One lysine sits at the heart of this site, with an antibody loop gathered around it. It belongs to our target, a BIG2 domain-containing protein from Providencia.

Here is the target: MPVSELTIDKPIATGVVGEVILLNLTLTPANASNQNATWKSSDTAKATVNTAGKVTLKAAGKVTITATVDDVTVNSVITINEKANNG

And here is the starting antibody Fv: VH: EVQLVQSGAEVKKPGSSVKVSCKASGYTFTNSSMHWVRQAPGQGLEWIGEIIVSKGIINYNQKFKDRATLTVDKSTSTAYMELSSLRSEDTAVYYCARDDLYRPGPNYFDIWGQGTLVTVSS VL: DIQMTQSPSSVSASVGDRVTITCKASQGIDDQLAWYQQKPGKSPKLLIYAAGNLYSGVPSRFSDSGSGTDFTLTISSLQPEDFATYFCQQDDTAPLTFGGGTKVEIK

Predicted starting complex, target first:
Amino acid sequence: MPVSELTIDKPIATGVVGEVILLNLTLTPANASNQNATWKSSDTAKATVNTAGKVTLKAAGKVTITATVDDVTVNSVITINEKANNG
Amino acid sequence: EVQLVQSGAEVKKPGSSVKVSCKASGYTFTNSSMHWVRQAPGQGLEWIGEIIVSKGIINYNQKFKDRATLTVDKSTSTAYMELSSLRSEDTAVYYCARDDLYRPGPNYFDIWGQGTLVTVSS
Amino acid sequence: DIQMTQSPSSVSASVGDRVTITCKASQGIDDQLAWYQQKPGKSPKLLIYAAGNLYSGVPSRFSDSGSGTDFTLTISSLQPEDFATYFCQQDDTAPLTFGGGTKVEIK
């Protein structure tokens, strides 16, 4: 049964360099098993994403993380801030 | 205290199936993905796939997609790997390993089960 | 699939020696590399993740360097408990793949 609807818990997010943002997908139908998700980062120098939707924030800027299941896509737009500089 | 405890060794005939269990304790099971990796005698490590515990979403190595089934039981904090249509090449130690989804970095396995030897012989 | 080629396949060294293990990826994997130690009959143990991040409780004599395709694990002063097989692992592209291993033997 192919996925007919895909949603993401954080379509917009903000984080700090060195942090993790976990992006959770909800698939319809919910009982579809073996639903391989493909994740992409628009800029791997700013953020990488693993096979589970774990986003590691590497450098300041804006990045779009895209998840695809059965040709259905969703995005998360993440704004990454530098760590506070305590001089 | 954080540990993964796997079911005991199994001897199977070609064409049968095996189901290996992996019970997690000492951490929040739903904060992780569970990976399955095997090691044939004298050989390296081969990834079978992962299950994202909170959602039950599975990413398979395509080599195993048609024969492997990954499941979880959240109520018992237990992950399962079932491999069907066994053949002699499937003789290996099967490991479960977790990736913490709240720790930075790619998939890296900080906790491994002790391994389950599955022997396939006629 | 990304192939991970380790060298050497084995090394014989004395306590106190500096040991270097190389891992090559067949295509660029950025810093998406982990190193594991495995002793006979035991499961692997994580040493280093995401190139350069020492896992909790791992002695500081372990380090790595590299990015892209060429990576090196270094044991700065070999101890008797370091006698083991070491594997690299990439997580840039599924399926996740491991190097063939390097056996470190104590003279």
């Amino acid at each position: 049964m192919p996925v007919s609807e895909l949603t993401i818990d954080k379509p917009i997010a903000t984080g700090v360099v060195g942090e993790v943002i976990l992006l959770n997908l909800t698939l319809t139908p919910a009982n579809a098993s073996n639903q391989n998700a493909t994740w992409k980062s628009s800029d791997t120098a700013k953020a990488t994403v693993n096979t589970a939707g774990k986003v590691t924030l590497k450098a300041a800027g804006k990045v779009t993380i895209t998840a695809t299941v059965d040709d259905v896509t969703v995005n998360s737009v993440i704004t990454i801030n530098e760590k506070a500089n305590n001089g | 205290e954080v540990q993964l405890v796997q079911s005991g060794a199994e001897v199977k005939k070609p064409g049968s199936s095996v189901k290996v269990s992996c019970k997690a304790s000492g951490y929040t099971f739903t904060n992780s993905s569970m990976h399955w990796v095997r090691q044939a005698p004298g050989q390296g490590l081969e990834w079978i796939g992962e299950i994202i515990v909170s959602k039950g979403i599975i990413n398979y190595n395509q080599k195993f997609k048609d024969r492997a089934t990954l499941t979880v039981d959240k109520s018992t904090s237990t992950a399962y790997m079932e491999l069907s249509s066994l053949r002699s090449e499937d003789t290996a130690v099967y490991y479960c390993a977790r990736d913490d989804l709240y720790r930075p970095g790619p998939n890296y396995f900080d906790i491994w089960g002790q391994g389950t030897l599955v022997t396939v012989s006629s | 699939d990304i192939q991970m080629t380790q060298s050497p396949s084995s090394v014989s060294a004395s306590v106190g020696d500096r040991v270097t293990i190389t891992c090559k990826a067949s295509q660029g994997i950025d810093d998406q590399l982990a190193w594991y130690q495995q002793k006979p009959g035991k499961s692997p143990k994580l040493l280093i993740y995401a190139a350069g991040n020492l896992y909790s409780g791992v002695p500081s004599r372990f380090s790595d360097s590299g990015s892209g395709t060429d990576f090196t694990l270094t044991i700065s002063s070999l101890q008797p408990e370091d006698f083991a097989t070491y594997f690299c692992q990439q997580d840039d592209t599924a399926p996740l793949t491991f190097g063939g291993g390097t056996k470190v033997e104590i003279k």

The structures are computed, so every binding effect we draw from them is a prediction, not a measurement. Numbering runs sequentially along each chain.

That lysine is target Lys54, held by the heavy-chain CDR-H3 loop. Nearby, the target offers polar Asn50 and Thr51, and hydrophobic Val20 and Leu22. We compare each variant with the baseline, the best design so far.

## Variant 1

We begin with heavy-chain Tyr102→Phe, where tyrosine rests against target Leu22. Computed binding holds about level, and we keep tyrosine. Phenylalanine only grazes target Val20 and Leu22, so the hydroxyl and the closer packing seem to matter little.

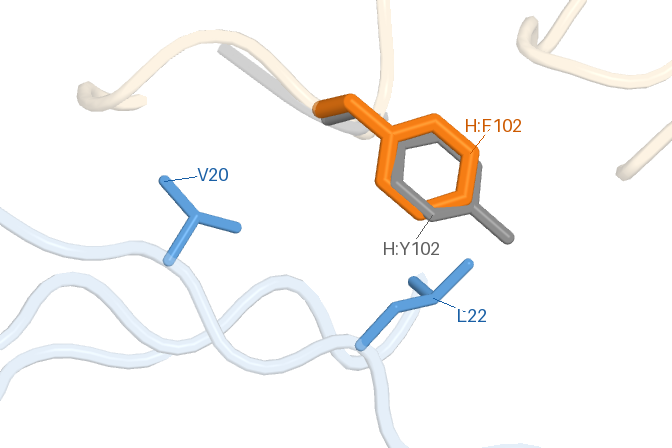
Heavy-chain Tyr102→Phe, with the old side chain gray, the new one orange, and target Val20 and Leu22 blue. These views use one predicted model apiece and draw its polar contacts as dashes; a bond that most other predictions lack is treated as absent in the text.

## Variant 2

Heavy-chain Leu101→Met and Pro104→Trp replace residues lying against target Leu22 and Val20, respectively. The pair is predicted to impair binding severely. No reliable pose emerges; the added bulk may not fit, but we cannot blame either edit alone.

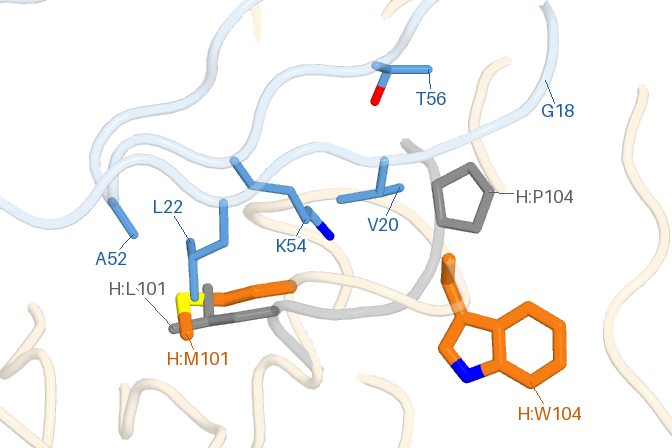
Heavy-chain Leu101→Met and Pro104→Trp, overlaid on the earlier pose near target Val20 and Leu22.

## Variant 3

Now take heavy-chain Asn107→Asp, where asparagine hydrogen-bonds to target Asn50 and Thr51. Computed binding goes down. The contacts persist, so they don't explain it. Perhaps the new charge is unwelcome beside heavy-chain Glu50, which also engages target Thr51.

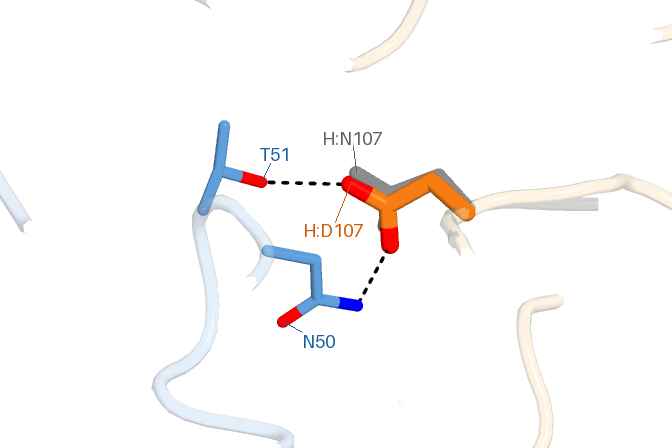
Heavy-chain Asn107→Asp beside target Asn50 and Thr51.

## Variant 4

Next come heavy-chain Ile57→Gln and Asp99→Asn. The isoleucine, in CDR-H2, touches target Leu27; the aspartate hydrogen-bonds to target Asn50 and forms a salt bridge with Lys54. This variant is predicted to bind more tightly and becomes the baseline.

Glutamine just brushes target Leu25, Leu27 and Ala37, while asparagine hydrogen-bonds to both of the aspartate's partners. A neutral amide may cost less to bury than an acid, though either edit could be responsible.

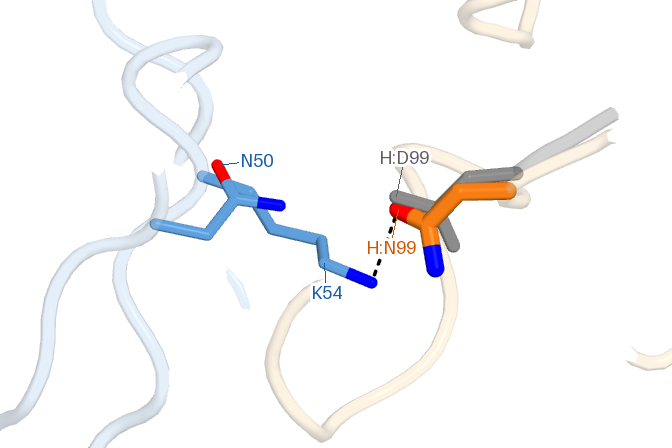
Heavy-chain Asp99→Asn with target Asn50 and Lys54.

## Variant 5

Heavy-chain Asn99→Phe replaces that amide, and Gly105→Leu replaces a glycine whose backbone bonds to target Lys54 and Thr56. Together they are predicted to destabilize the complex greatly. Phenylalanine hardly reaches target Asn50, leucine loses the Thr56 bond, and contacts from heavy-chain Asn59, Pro104 and Pro106 disappear. The larger side chains probably displace the loop.

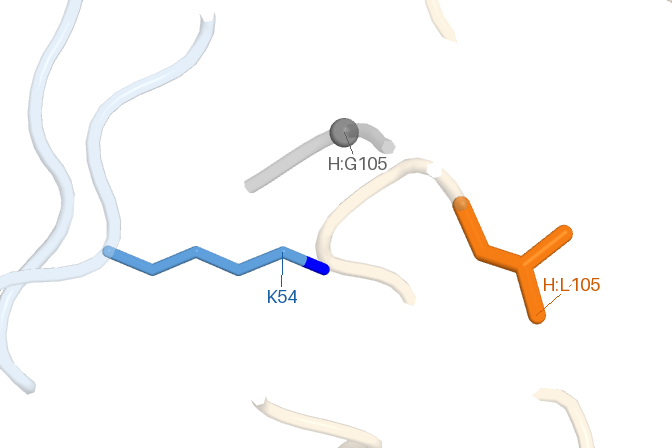
Heavy-chain Gly105→Leu near target Lys54, with the old binder overlaid on the new pose.

## Variant 6

We try heavy-chain Asn107→Asp with Asn99 in place, again changing a partner of target Asn50 and Thr51. Computed binding drops sharply. There is no trustworthy pose to inspect, but removing the acid at heavy-chain 99 evidently isn't enough to accommodate one here.

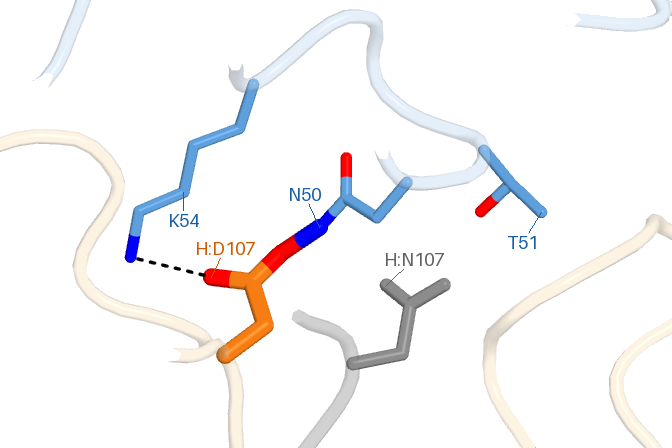
Heavy-chain Asn107→Asp with target Asn50, Thr51 and Lys54.

## Variant 7

Heavy-chain Leu101→Tyr and Tyr102→Phe alter both residues covering target Leu22; the leucine also touches target Lys54. The variant is predicted to bind far more weakly, and its pose is uncertain. Phenylalanine alone was tolerated earlier, so suspicion falls on the ring replacing leucine, or on the combination.

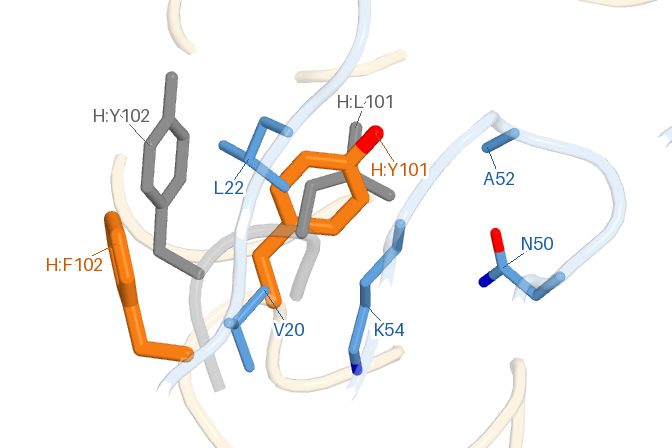
Heavy-chain Leu101→Tyr and Tyr102→Phe near target Val20, Leu22 and Lys54.

## Variant 8

Heavy-chain Asp100→Glu lengthens a residue that holds target Lys54 through its backbone. The edit is predicted to diminish binding. That bond survives, leaving the loss unexplained by contacts; the shorter acid may better support the loop's shape.

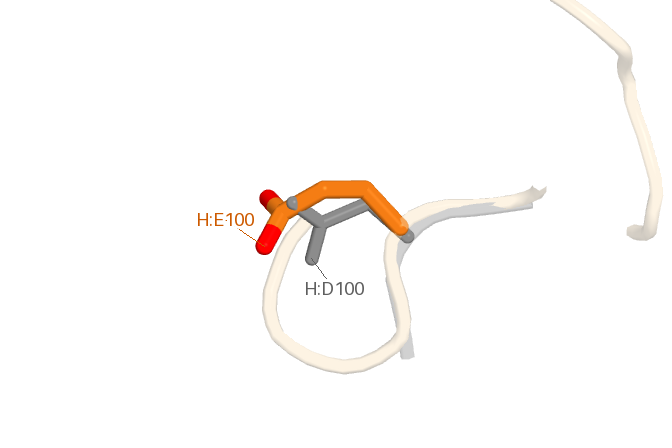
Heavy-chain Asp100→Glu, with no target residue close enough to draw.

## Variant 9

Consider heavy-chain Glu50→His and Pro106→Gly. The glutamate, in CDR-H2, hydrogen-bonds to target Thr51, and the proline backbone to target Lys54. The pair is predicted to improve binding, and we carry both forward.

Histidine keeps the bond and adds packing against target Thr51 and Ala52. Glycine preserves the backbone bond, while heavy-chain Asn59 lets go of target Thr51. Better packing, less negative charge or a more pliable loop could each contribute.

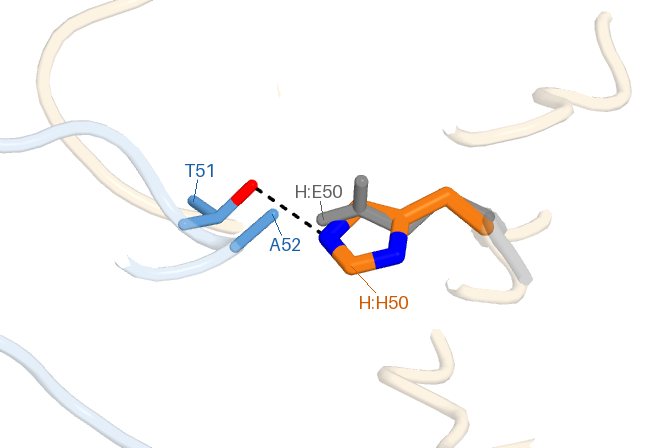
Heavy-chain Glu50→His beside target Thr51 and Ala52.

## Variant 10

Heavy-chain Asn99→Asp comes with light-chain Gln32→Tyr in CDR-L1. In this baseline, the asparagine bonds to target Lys54 and the glutamine touches target Thr48. Computed binding falls steeply.

Aspartate regains its original contacts and tyrosine adds a bond to target Thr48, but light-chain Asp30 loses target Thr44. Burying the acid or shifting the light-chain loop may outweigh the new bonds.

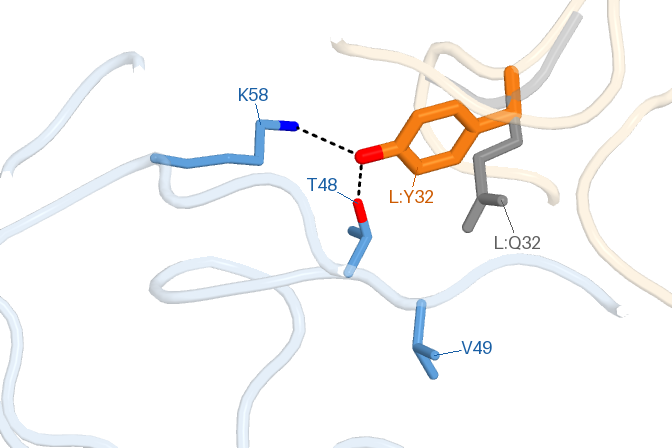
Light-chain Gln32→Tyr near target Thr48, Val49 and Lys58.

## Variant 11

Heavy-chain Gln57→Met and Asn99→Gly replace amides now bonded to the target's Leu25 backbone and Lys54, respectively. They are predicted to impair binding heavily. Methionine lies against target Leu25, Leu27 and Gln35, and heavy-chain Asn59 gains a bond to target Asn36, but glycine makes no lasting contact. Those gains apparently cannot replace the amides' hydrogen bonds.

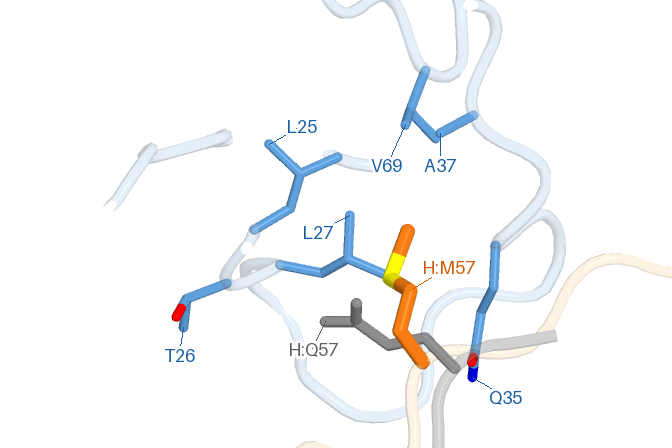
Heavy-chain Gln57→Met among target Leu25, Leu27 and Gln35.

## Variant 12

Here is heavy-chain Asn107→Asp on the baseline containing His50 and Gly106, where asparagine still bonds to target Asn50 and Thr51. It is predicted to stabilize the complex and joins the baseline.

Aspartate keeps those bonds, adding packing on target Thr51 and a bond to its backbone. Heavy-chain Asn99 also regains target Asn50. Why the reversal? Plausibly, replacing heavy-chain Glu50 removes a repelling charge, although Gly106 may also let the loop adjust.

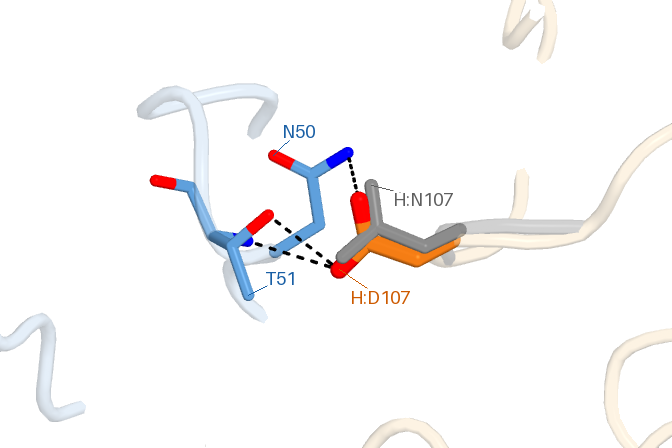
Heavy-chain Asn107→Asp against target Asn50 and Thr51.

## Variant 13

We pair heavy-chain Gly105→Asp with light-chain Asp31→Trp. The glycine backbone holds target Lys54 and Thr56; the aspartate forms a salt bridge with target Lys58. The variant is predicted to bind much more weakly.

Tryptophan trades the bridge for contact with target Ala45, and the new aspartate finds no steady partner. Target Lys54 loses heavy-chain Asn99 and Gly106 and pairs with Asp107, suggesting a disturbed loop.

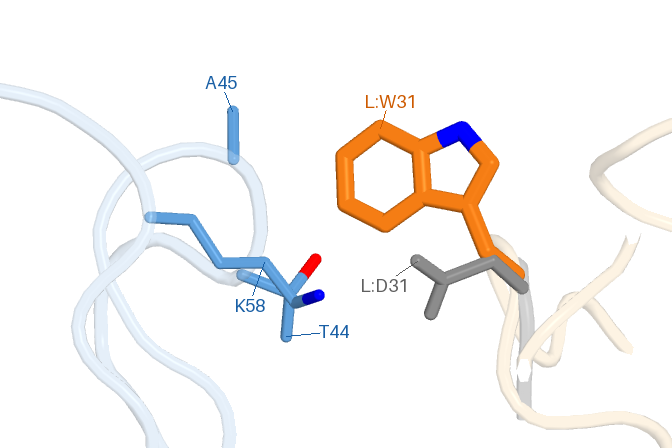
Light-chain Asp31→Trp near target Thr44, Ala45 and Lys58.

## Variant 14

Light-chain Asp31→Tyr changes only the partner of target Lys58. Computed binding is essentially unchanged, and the baseline stays. Tyrosine makes no persistent contact, so the salt bridge looks dispensable. That points toward the glycine edit in the previous variant, though tyrosine is an imperfect stand-in for tryptophan.

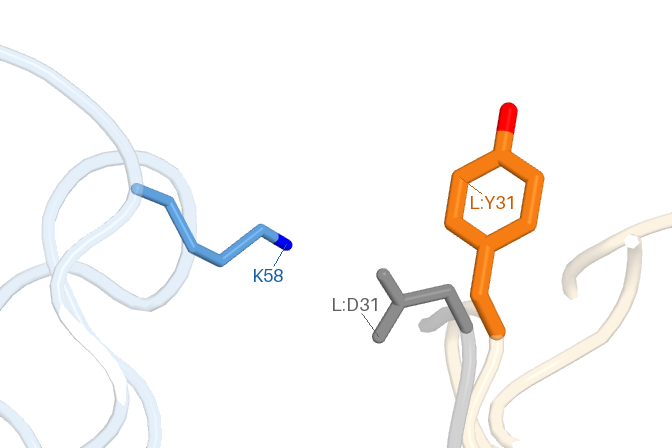
Light-chain Asp31→Tyr with target Lys58.

## Variant 15

Heavy-chain Ile52→His and Leu101→Trp put rings where aliphatic side chains meet target Ala52 and Leu22. They are predicted to diminish binding markedly. Histidine bonds to target Asn24 instead, while tryptophan lies against target Leu22 and Lys54. Lost hydrophobic contact or crowding of the lysine could be the cost.

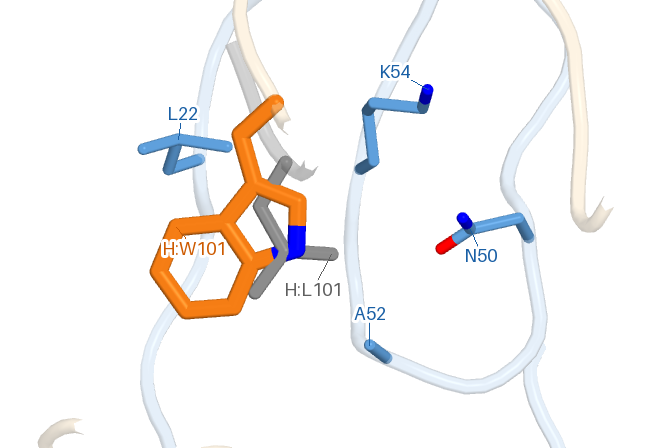
Heavy-chain Leu101→Trp near target Leu22, Ala52 and Lys54.

## Variant 16

Now heavy-chain Lys55→Asn and Arg103→Gly. The lysine skims target Asn24, Leu25 and Thr26; the arginine backbone bonds to target Lys54. Computed binding goes down.

Both replacements make only glancing contact. New backbone bonds form elsewhere, but heavy-chain Pro104 leaves target Val20 and heavy-chain Gly105 loses its bonds. The added glycine may let the loop rearrange.

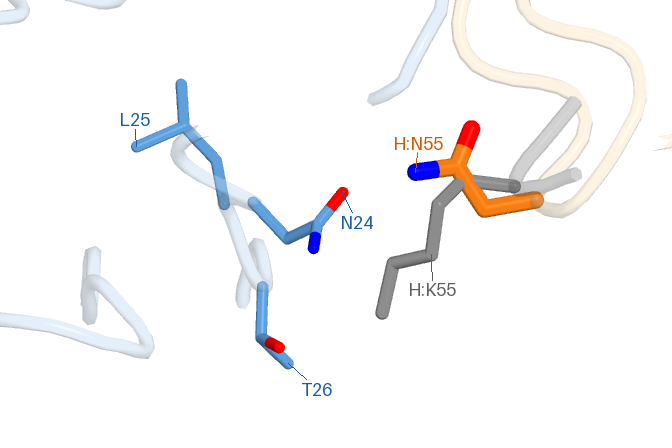
Heavy-chain Lys55→Asn beside target Asn24, Leu25 and Thr26.

## Variant 17

Heavy-chain Asn99→Phe and Asp107→Ser change residues that between them bond to target Asn50, Thr51 and Lys54. The pair is predicted to destabilize the complex substantially.

Phenylalanine scarcely meets target Asn50, and serine turns to target Lys54. Light-chain Asp91 and Ala94 gain contacts, but heavy-chain His50 and Gly105 lose their hydrogen bonds. The polar core seems to reorganize unfavorably.

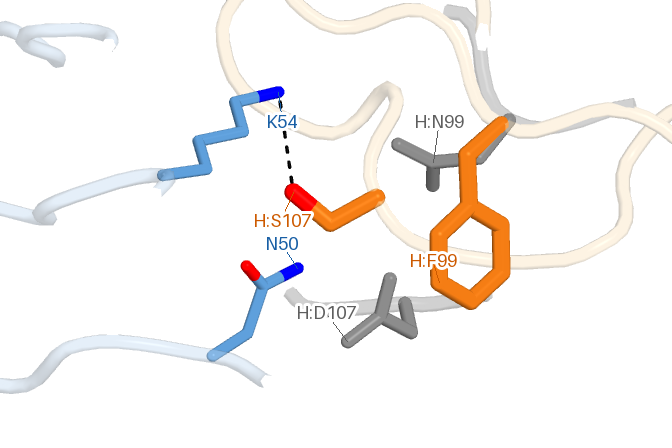
Heavy-chain Asp107→Ser and Asn99→Phe near target Asn50 and Lys54, with the old binder overlaid on the new pose.

## What this target wants

The best design is variant 12, predicted to bind far more tightly than the start, with a confidently modeled interface. It carries heavy-chain Glu50→His, Ile57→Gln, Asp99→Asn, Pro106→Gly and Asn107→Asp.

Here is its sequence: VH: EVQLVQSGAEVKKPGSSVKVSCKASGYTFTNSSMHWVRQAPGQGLEWIGHIIVSKGQINYNQKFKDRATLTVDKSTSTAYMELSSLRSEDTAVYYCARNDLYRPGGDYFDIWGQGTLVTVSS VL: DIQMTQSPSSVSASVGDRVTITCKASQGIDDQLAWYQQKPGKSPKLLIYAAGNLYSGVPSRFSDSGSGTDFTLTISSLQPEDFATYFCQQDDTAPLTFGGGTKVEIK

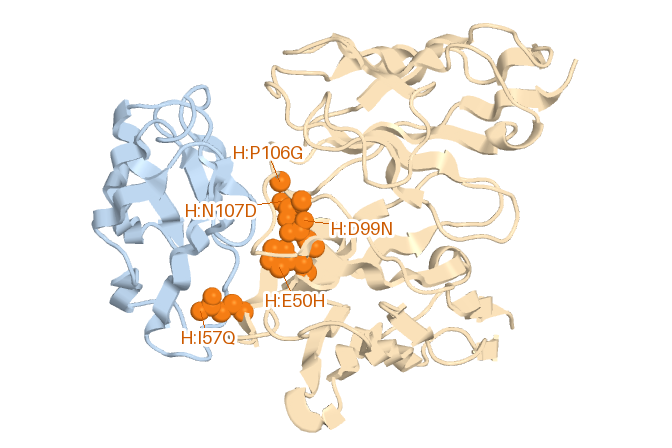
The final complex, with the target pale blue, the binder pale orange and the changed side chains as orange spheres.

The predictions favor a heavy-chain loop that grips target Lys54 largely through its backbone, with Asp100, Arg103 and Gly105 retained and glycine accepted at 106. Around target Asn50 and Thr51, they favor heavy-chain His50, a neutral amide at 99, and aspartate at 107, the last only once His50 and Gly106 are present.

On the hydrophobic side, they support keeping heavy-chain Leu101 and an aromatic 102 by target Leu22, heavy-chain Pro104 on target Val20, and heavy-chain Ile52 on target Ala52. At the edges, heavy-chain Gln57 offers an amide to the target backbone, while the light-chain Asp31 salt bridge appears optional.

They discourage extra bulk at heavy-chain 99, 101, 104 and 105, though that evidence comes from paired edits, and they disfavor having acids at both heavy-chain 50 and 107.